The target was a chalcone isomerase domain-containing protein from Vibrio.

Target sequence: MSWFVFDIYDSKLVTPNGEFEVNADVTPHPLALEIRYLRDISREDLLSATEEQWQKMGITAKKPWRDSLELIFPNIKKGDKLTYITDGEKGRLLFIRHDSDKAEVAGDVADQELNDAFLAIWLSPKTQYPSLRAKLIGWNQ

Starting binder, a nanobody numbered sequentially along its chain: QVQLVESGGGLVQPGRSLRLSCAASGYTDGILLMAWYRQAPGKQRELVASIFDDWIPDYADSVKGRFTISRDNGKNTVYLQMNSLKPEDTAVYYCNVDSTDYWGQGTQVTVSS

Here is the predicted structure of the unmutated complex.
Amino acid sequence: MSWFVFDIYDSKLVTPNGEFEVNADVTPHPLALEIRYLRDISREDLLSATEEQWQKMGITAKKPWRDSLELIFPNIKKGDKLTYITDGEKGRLLFIRHDSDKAEVAGDVADQELNDAFLAIWLSPKTQYPSLRAKLIGWNQ
Amino acid sequence: QVQLVESGGGLVQPGRSLRLSCAASGYTDGILLMAWYRQAPGKQRELVASIFDDWIPDYADSVKGRFTISRDNGKNTVYLQMNSLKPEDTAVYYCNVDSTDYWGQGTQVTVSS
Repeated sequence: MSWFVFDIYDSKLVTPNGEFEVNADVTPHPLALEIRYLRDISREDLLSATEEQWQKMGITAKKPWRDSLELIFPNIKKGDKLTYITDGEKGRLLFIRHDSDKAEVAGDVADQELNDAFLAIWLSPKTQYPSLRAKLIGWNQ
Repeated sequence: QVQLVESGGGLVQPGRSLRLSCAASGYTDGILLMAWYRQAPGKQRELVASIFDDWIPDYADSVKGRFTISRDNGKNTVYLQMNSLKPEDTAVYYCNVDSTDYWGQGTQVTVSS
């Protein structure tokens, strides 16, 4: 499982002081999650992968969540970056094309439940990728 | 290759203002987080303010309401507007990007009568 994730993208977590506070909240402070994709991935596949992860984690997706992400998710080319920035309540997705140094705002996530559910894929203790989570939060080198 | 250049420090009286700048160069990827730290003599370096992109500022309690962080992403430059300066704000101020261990020379701020 975690080997498959390494084949699809590289990821980096940035926090204000370089540390992640472990508690019951997946967003205990502001943070940014940067994902650099190693393969082409369609908007449809990003949506499907997100919903699949929620299902595996026992997160019941709300109907408006898919509609919100469908407006936000781009089609990905190899080398593209998605960066999700949150203050713990709301989020913003930035998109950086592999052949550009300019970030575009792909969209905002105003719903705190969606913000938490999206980041839970990487940051929840119930993640399907516990080795990736450990690297992101600084428990491994 | 990678450089952080802080400027705008000086000697000022209590209650006055200063504006710090830090230009970041040599970065090939976008910078997610820009931050200001400070270090007073005999103390550990402490986070003063940070900002993700140009959207989410965050501040230490000791400077809330007096300091404002901002950045110009087109220039990879972060600013710190410091109002109502107190003697306790005396320190060398450093900028930082993406919470790395790389540090520039800093800029001295001295608040004294």

All structures were computed, and every gain, loss or preservation of binding was a prediction rather than a measurement.

## Round 1: F52Y

F52Y, in the binder's CDR2, was predicted to be a setback. The original phenylalanine lay against target residues V14, T15, P16, P30, L31, A32 and I85, a largely nonpolar patch spanning strands and loops. Tyrosine adds only a hydroxyl, yet the variant could not be placed reliably, suggesting little tolerance for a polar tip here. The starting sequence remained the working design.

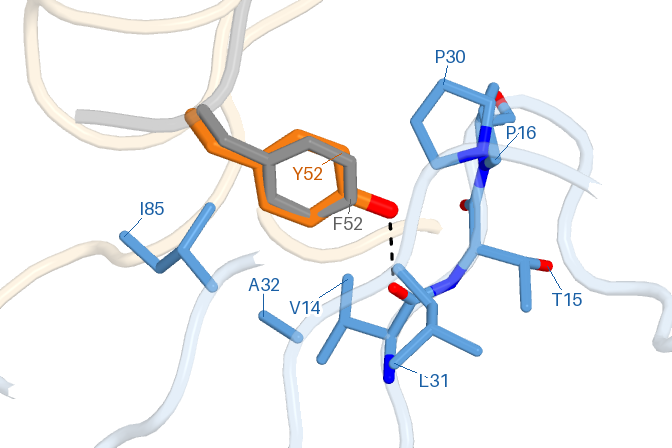
F52Y near target V14, P16, P30 and I85, with the old side chain in gray, the new one in orange and target residues in blue. These views use one predicted model apiece and draw its polar contacts as dashes; only those that persist from model to model count as bonds in the text.

## Round 2: F52P

When it came to F52P, predicted binding got much worse. No dependable model of the complex emerged. Proline is too short to cover the patch from target V14 to I85, and its constrained backbone may also have distorted CDR2. F52 was kept.

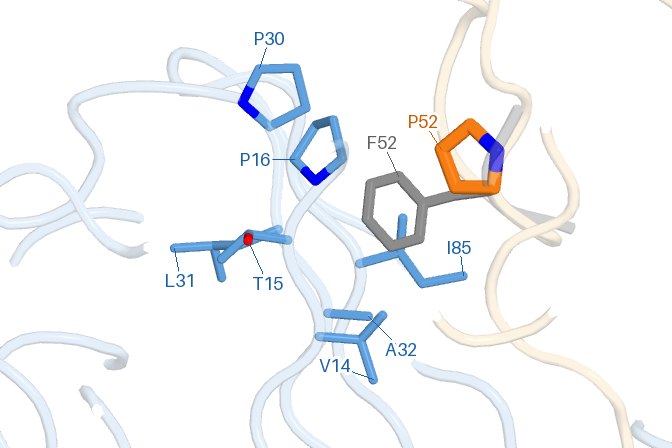
F52P laid onto the earlier design's pose, near target V14, P16 and I85.

## Round 3: S99N

Next to the working design, the S99N variant was predicted to bind better. This CDR3 serine had formed a hydrogen bond to the backbone of target T15. Asparagine preserved that bond and also reached G18 in the same loop. Glycine leaves the backbone accessible, so the longer amide probably fitted the loop more closely. S99N entered the working design.

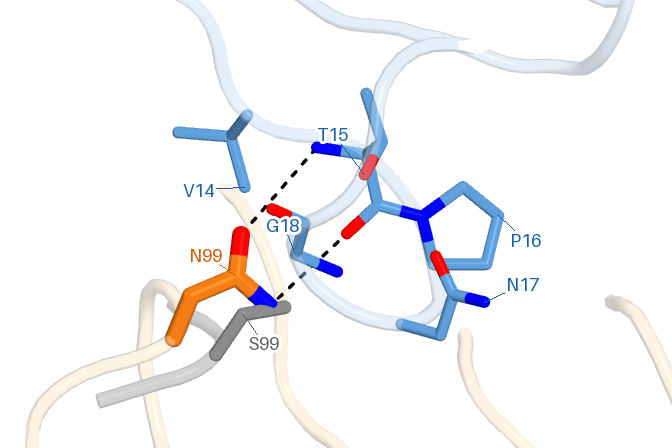
S99N beside target residues V14 through G18.

## Round 4: L33Y

As for L33Y, in CDR1, the binder ended up with far weaker predicted binding. Tyrosine retained the leucine's contacts with target V14 and P16 and added a hydrogen bond to the N17 backbone. Binder Y37 also gained a hydrogen bond to N17, while binder S50 lost contact with P16. The larger ring may have disturbed the fit around this loop, although the contacts did not explain so large a decline. L33 was retained.

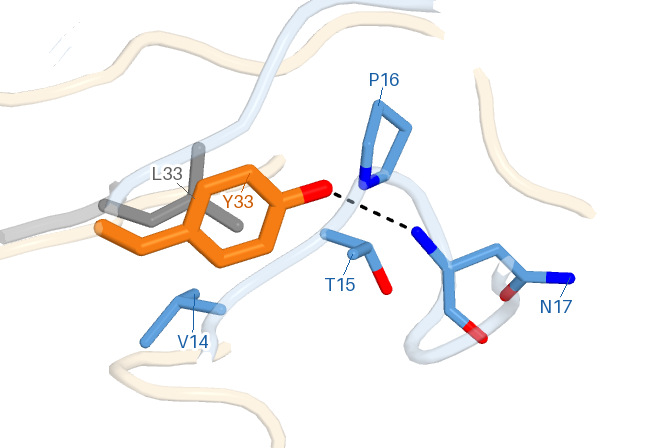
L33Y beside target V14, T15, P16 and N17.

## Round 5: F52P

F52P, now tested alongside N99, was again expected to impair binding severely. As before, the binding orientation was uncertain. The improved CDR3 contact apparently could not compensate for removing the aromatic ring from the target's nonpolar patch, and the mutation was dropped.

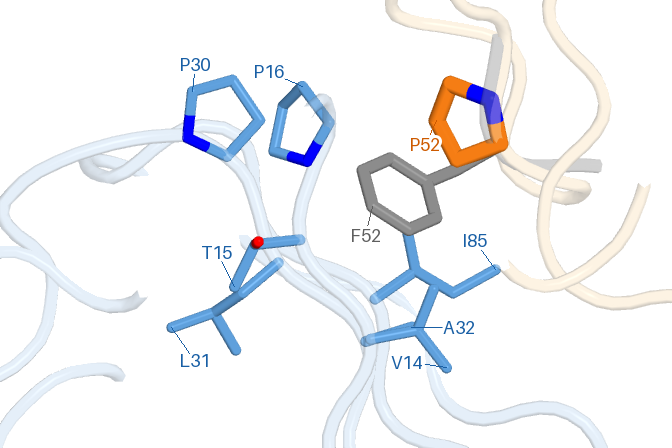
F52P superposed on the earlier design's pose, with target V14, P30 and I85.

## Round 6: S50M

In terms of predicted binding, S50M was a large step backward from the working design. The small CDR2 serine had rested against target P16, whereas the methionine variant gave no reliable complex. Although methionine suits proline chemically, there was probably too little room for its long side chain. S50 stayed.

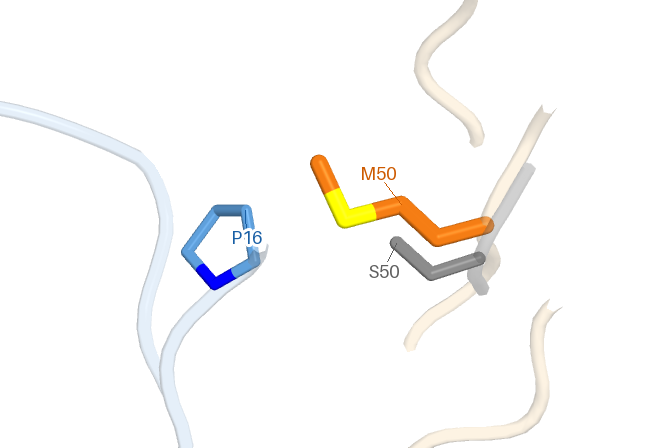
S50M next to target P16.

## Round 7: S50D

S50D was predicted to be a major setback. The binder again had no well-defined placement. Aspartate is shorter than methionine but still larger than serine, and its carboxylate would find no partner in the nonpolar ring of target P16. Crowding and the cost of burying a charge may both have contributed. The mutation was discarded.

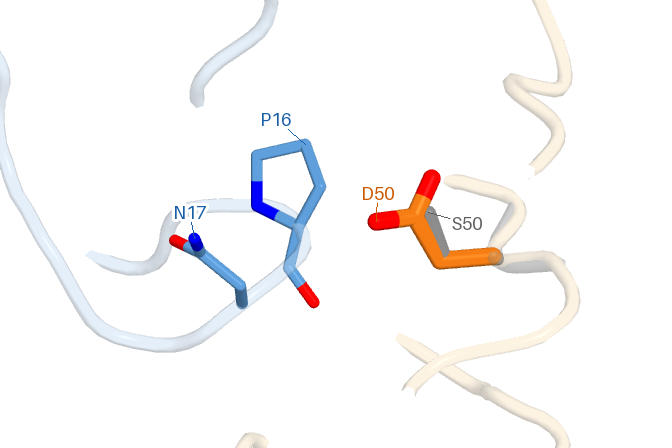
S50D laid onto the earlier design's pose, near target P16 and N17.

## Round 8: I56S

With I56S, in CDR2, predicted binding got much worse. The isoleucine had contacted target P30, I85, T86 and D87, sharing P30 and I85 with binder F52. The serine variant yielded no trustworthy model. A small polar side chain presumably left this part of the nonpolar surface poorly covered, and I56 was kept.

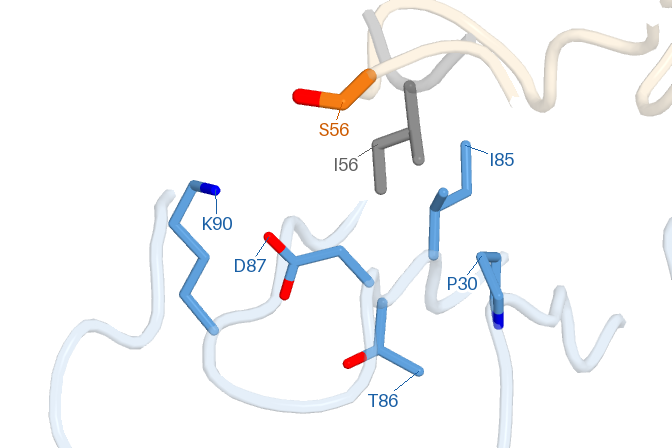
I56S superposed on the earlier design's pose, with target P30, I85, T86 and D87.

## Round 9: D58N

Next to the working design, the D58N variant was predicted to bind about equally well. The CDR2 aspartate had only grazed target P16 and P30, and the neutral asparagine settled against P16. Elsewhere, binder S50, D53 and W55 lost contact with target P16, L94 and K90, respectively. These changes may have offset one another, or the charge may simply have mattered little. D58 remained in place.

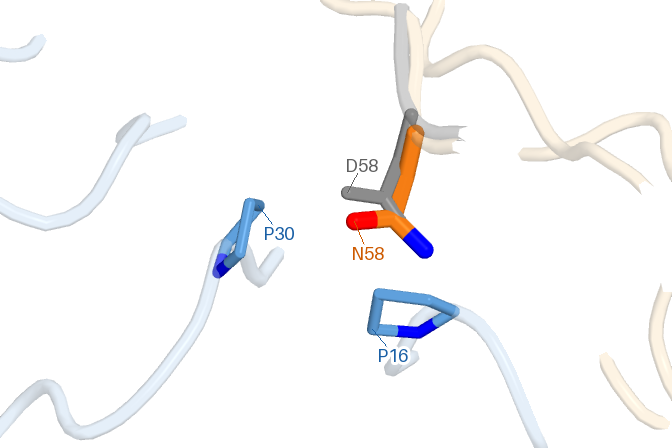
D58N near target P16 and P30.

## Round 10: F52Y

As for F52Y, revisited with N99 present, the binder ended up with much poorer predicted binding. This time the complex could be modelled. Tyrosine kept most of the phenylalanine's contacts and formed hydrogen bonds to the backbone of target V14 and T15, but both it and binder S50 lost contact with P16. Accommodating the hydroxyl may have pushed the binder off that proline, at a cost the new bonds did not repay. F52 was retained.

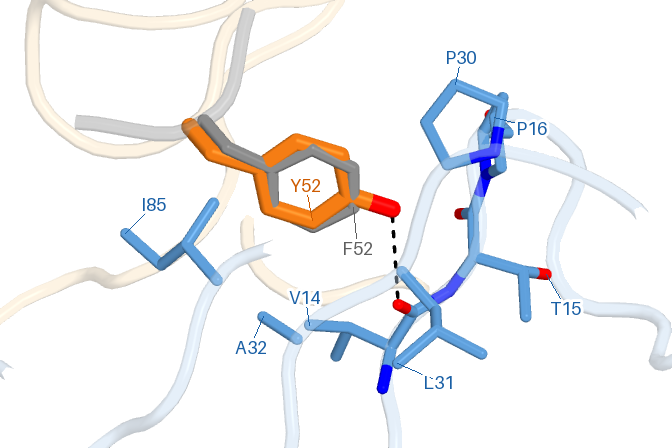
F52Y with target V14, T15, P30, A32 and I85.

## Round 11: F52N

F52N was expected to impair binding greatly. No credible arrangement of the two proteins was obtained. Asparagine is smaller and more polar than phenylalanine, and probably could not replace the broad ring against target V14, P30 and I85. The working design was unchanged.

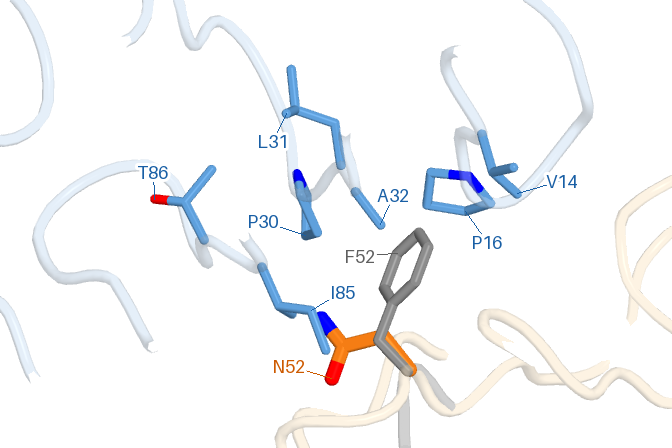
F52N laid onto the earlier design's pose, near target V14, P30, L31 and I85.

## Round 12: L32R

In terms of computed binding, L32R fell far behind the working design. This CDR1 leucine had lain across the target's strands at V14, E34 and T83. Arginine could in principle have paired with E34, but the variant had no reliable placement. Its long, charged side chain probably fitted poorly in a space suited to a compact nonpolar one. It was not adopted.

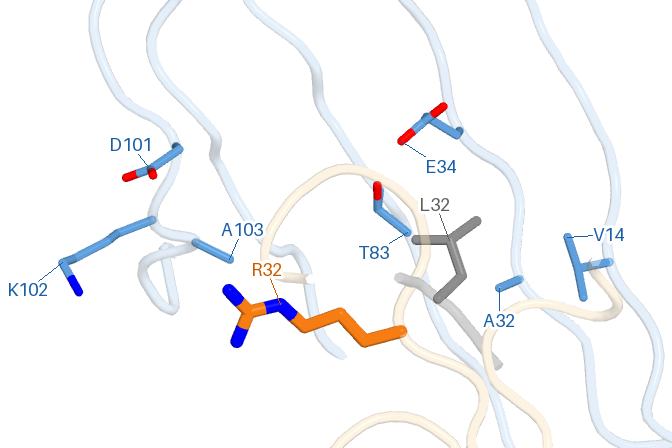
L32R near target V14, E34, T83 and D101.

## Round 13: F52R

F52R was predicted to be a severe setback. The modelled complex was again unreliable. Arginine offers bulk, but the patch beneath F52 contained no acidic target residue to balance its charge. Together with the tyrosine, proline and asparagine variants, this suggested a need for both the shape and the nonpolar character of phenylalanine, which stayed.

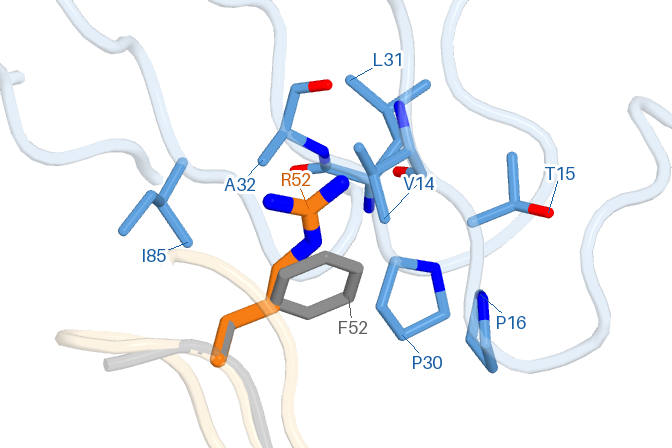
F52R superposed on the earlier design's pose, with target V14, P16, A32 and I85.

## Round 14: L32F

When it came to L32F, predicted binding dropped sharply. The variant could not be positioned with confidence. Because phenylalanine is nonpolar like leucine, charge alone could not account for the results at this position. A rigid ring may, like arginine, have been too large for the space beside target V14, E34 and T83. The mutation was set aside.

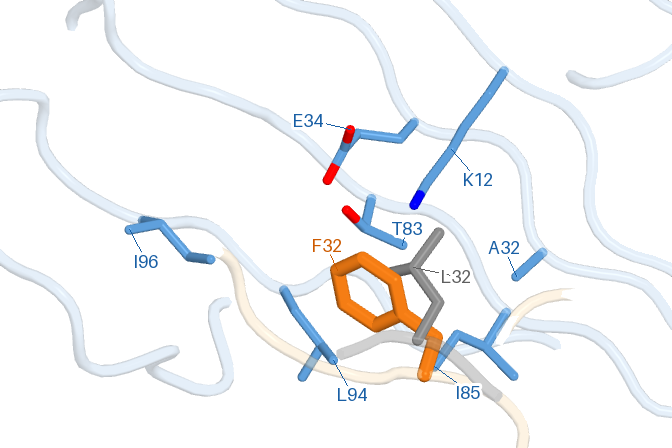
L32F near target K12, E34, T83 and I85.

## Round 15: W55D

Compared with the working design, the W55D variant was predicted to bind far worse. The CDR2 tryptophan had covered target I85, K90, G91 and R92, where a broad ring can lie along the aliphatic portions of basic side chains. Aspartate offered a complementary charge, but gave no dependable complex. Surface coverage therefore seemed more valuable than charge pairing, and W55 was kept.

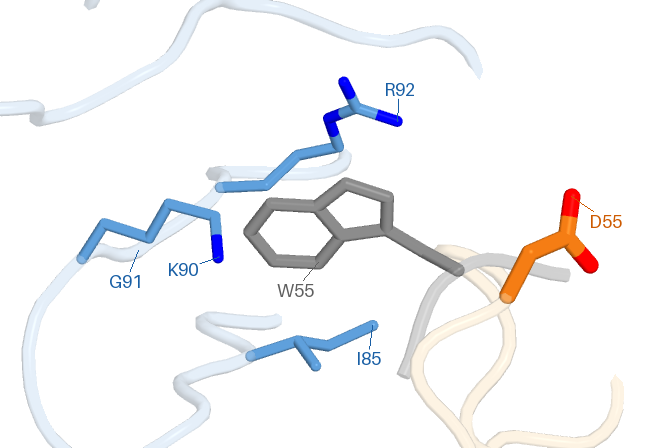
W55D laid onto the earlier design's pose, near target I85, K90, G91 and R92.

## Round 16: I56R

As for I56R, the binder ended up with greatly reduced predicted binding. Arginine formed a salt bridge with target D87 but gave up the isoleucine's contacts with P30, I85 and T86. It also brought its positive charge near target K90, which lost contact with binder W55. As with serine, the loss of nonpolar packing was a plausible cause, here perhaps compounded by repulsion. I56 stayed.

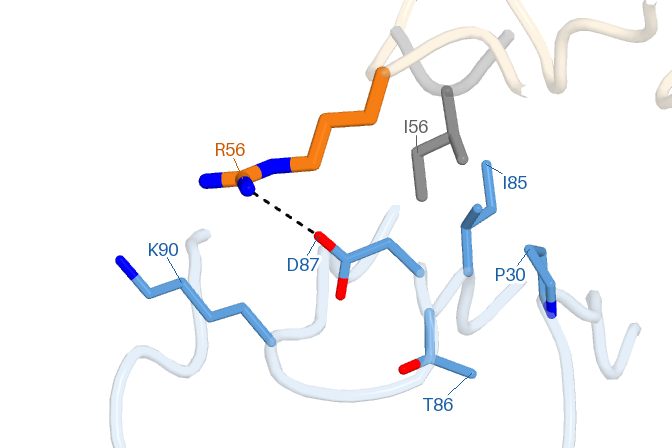
I56R with target P30, I85, D87 and K90.

## Round 17: L32I

L32I was expected to improve binding. Isoleucine kept the leucine's contacts with target E34 and T83 but no longer reached V14, so added contact did not explain the gain. It has the same volume as leucine and branches nearer the backbone, which may have suited a confined site that disfavored arginine and phenylalanine. L32I joined S99N in the working design.

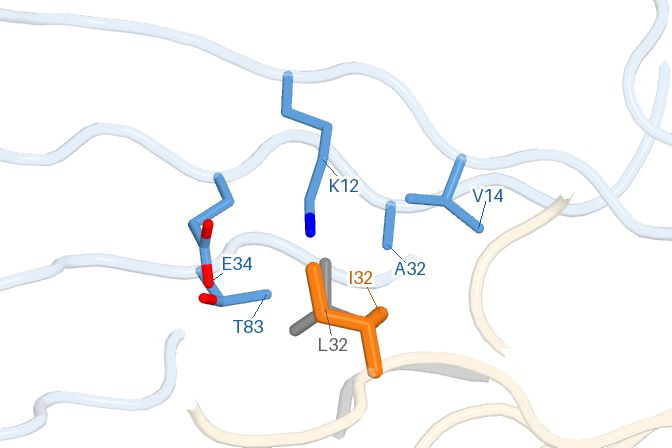
L32I near target V14, E34 and T83.

## Round 18: S50G

In terms of predicted binding, S50G was an improvement over the working design. Glycine made no persistent target contact in place of the serine's contact with P16, but binder D58 now rested against that proline. Removing the side chain may have let the target loop sit closer, consistent with the poor results for the larger methionine and aspartate. S50G was carried forward.

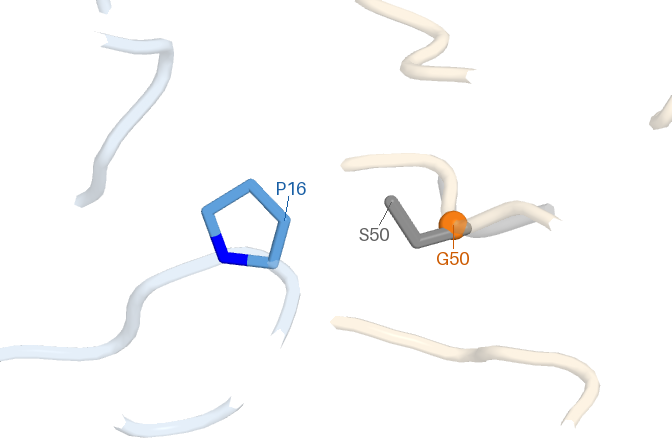
S50G next to target P16.

## The final design and the target's preferences

The best design combined L32I, S50G and S99N. It was predicted to bind far better than the starting nanobody, and its interface was modelled with confidence.

Final sequence: QVQLVESGGGLVQPGRSLRLSCAASGYTDGIILMAWYRQAPGKQRELVAGIFDDWIPDYADSVKGRFTISRDNGKNTVYLQMNSLKPEDTAVYYCNVDNTDYWGQGTQVTVSS

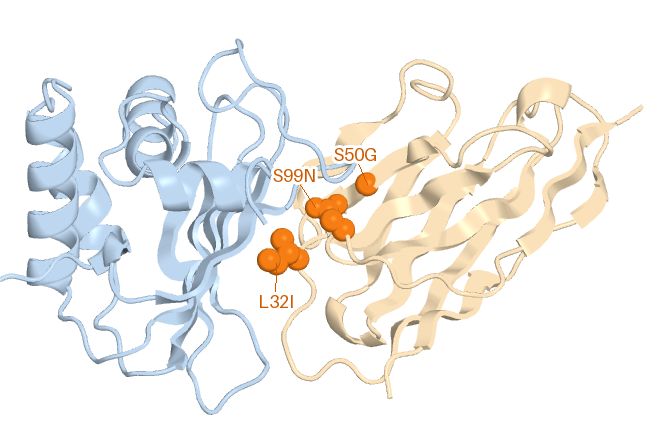
The final complex, with the target in pale blue, the binder in pale orange and side chains that differ from the start as orange spheres.

The predictions favored a nonpolar core supplied by the binder's CDR2: phenylalanine at 52 over target V14, P16, P30, A32 and I85, a broad aromatic such as tryptophan at 55 against I85 and K90 through R92, and a branched aliphatic residue at 56 against P30 and I85. In CDR1, they favored compact aliphatic side chains, with isoleucine at 32 beside target E34 and T83 and leucine at 33 against V14 and P16.

Around the target loop from T15 to G18, the models preferred glycine at binder position 50 and asparagine at 99, which hydrogen-bonded to the T15 backbone and reached G18. Position 58 accepted either aspartate or asparagine. Binder D29 and D98 formed salt bridges with target K81 and K12, while binder L47 contacted P16 and N17 and binder D53 contacted L94. These positions were not varied, so their importance remained untested.

The predictions argued against added bulk at binder positions 32, 33 and 50, against polar or charged replacements at 52, 55 and 56, and against proline at 52. They favored preserving a close nonpolar fit over gaining a hydrogen bond or salt bridge at its expense.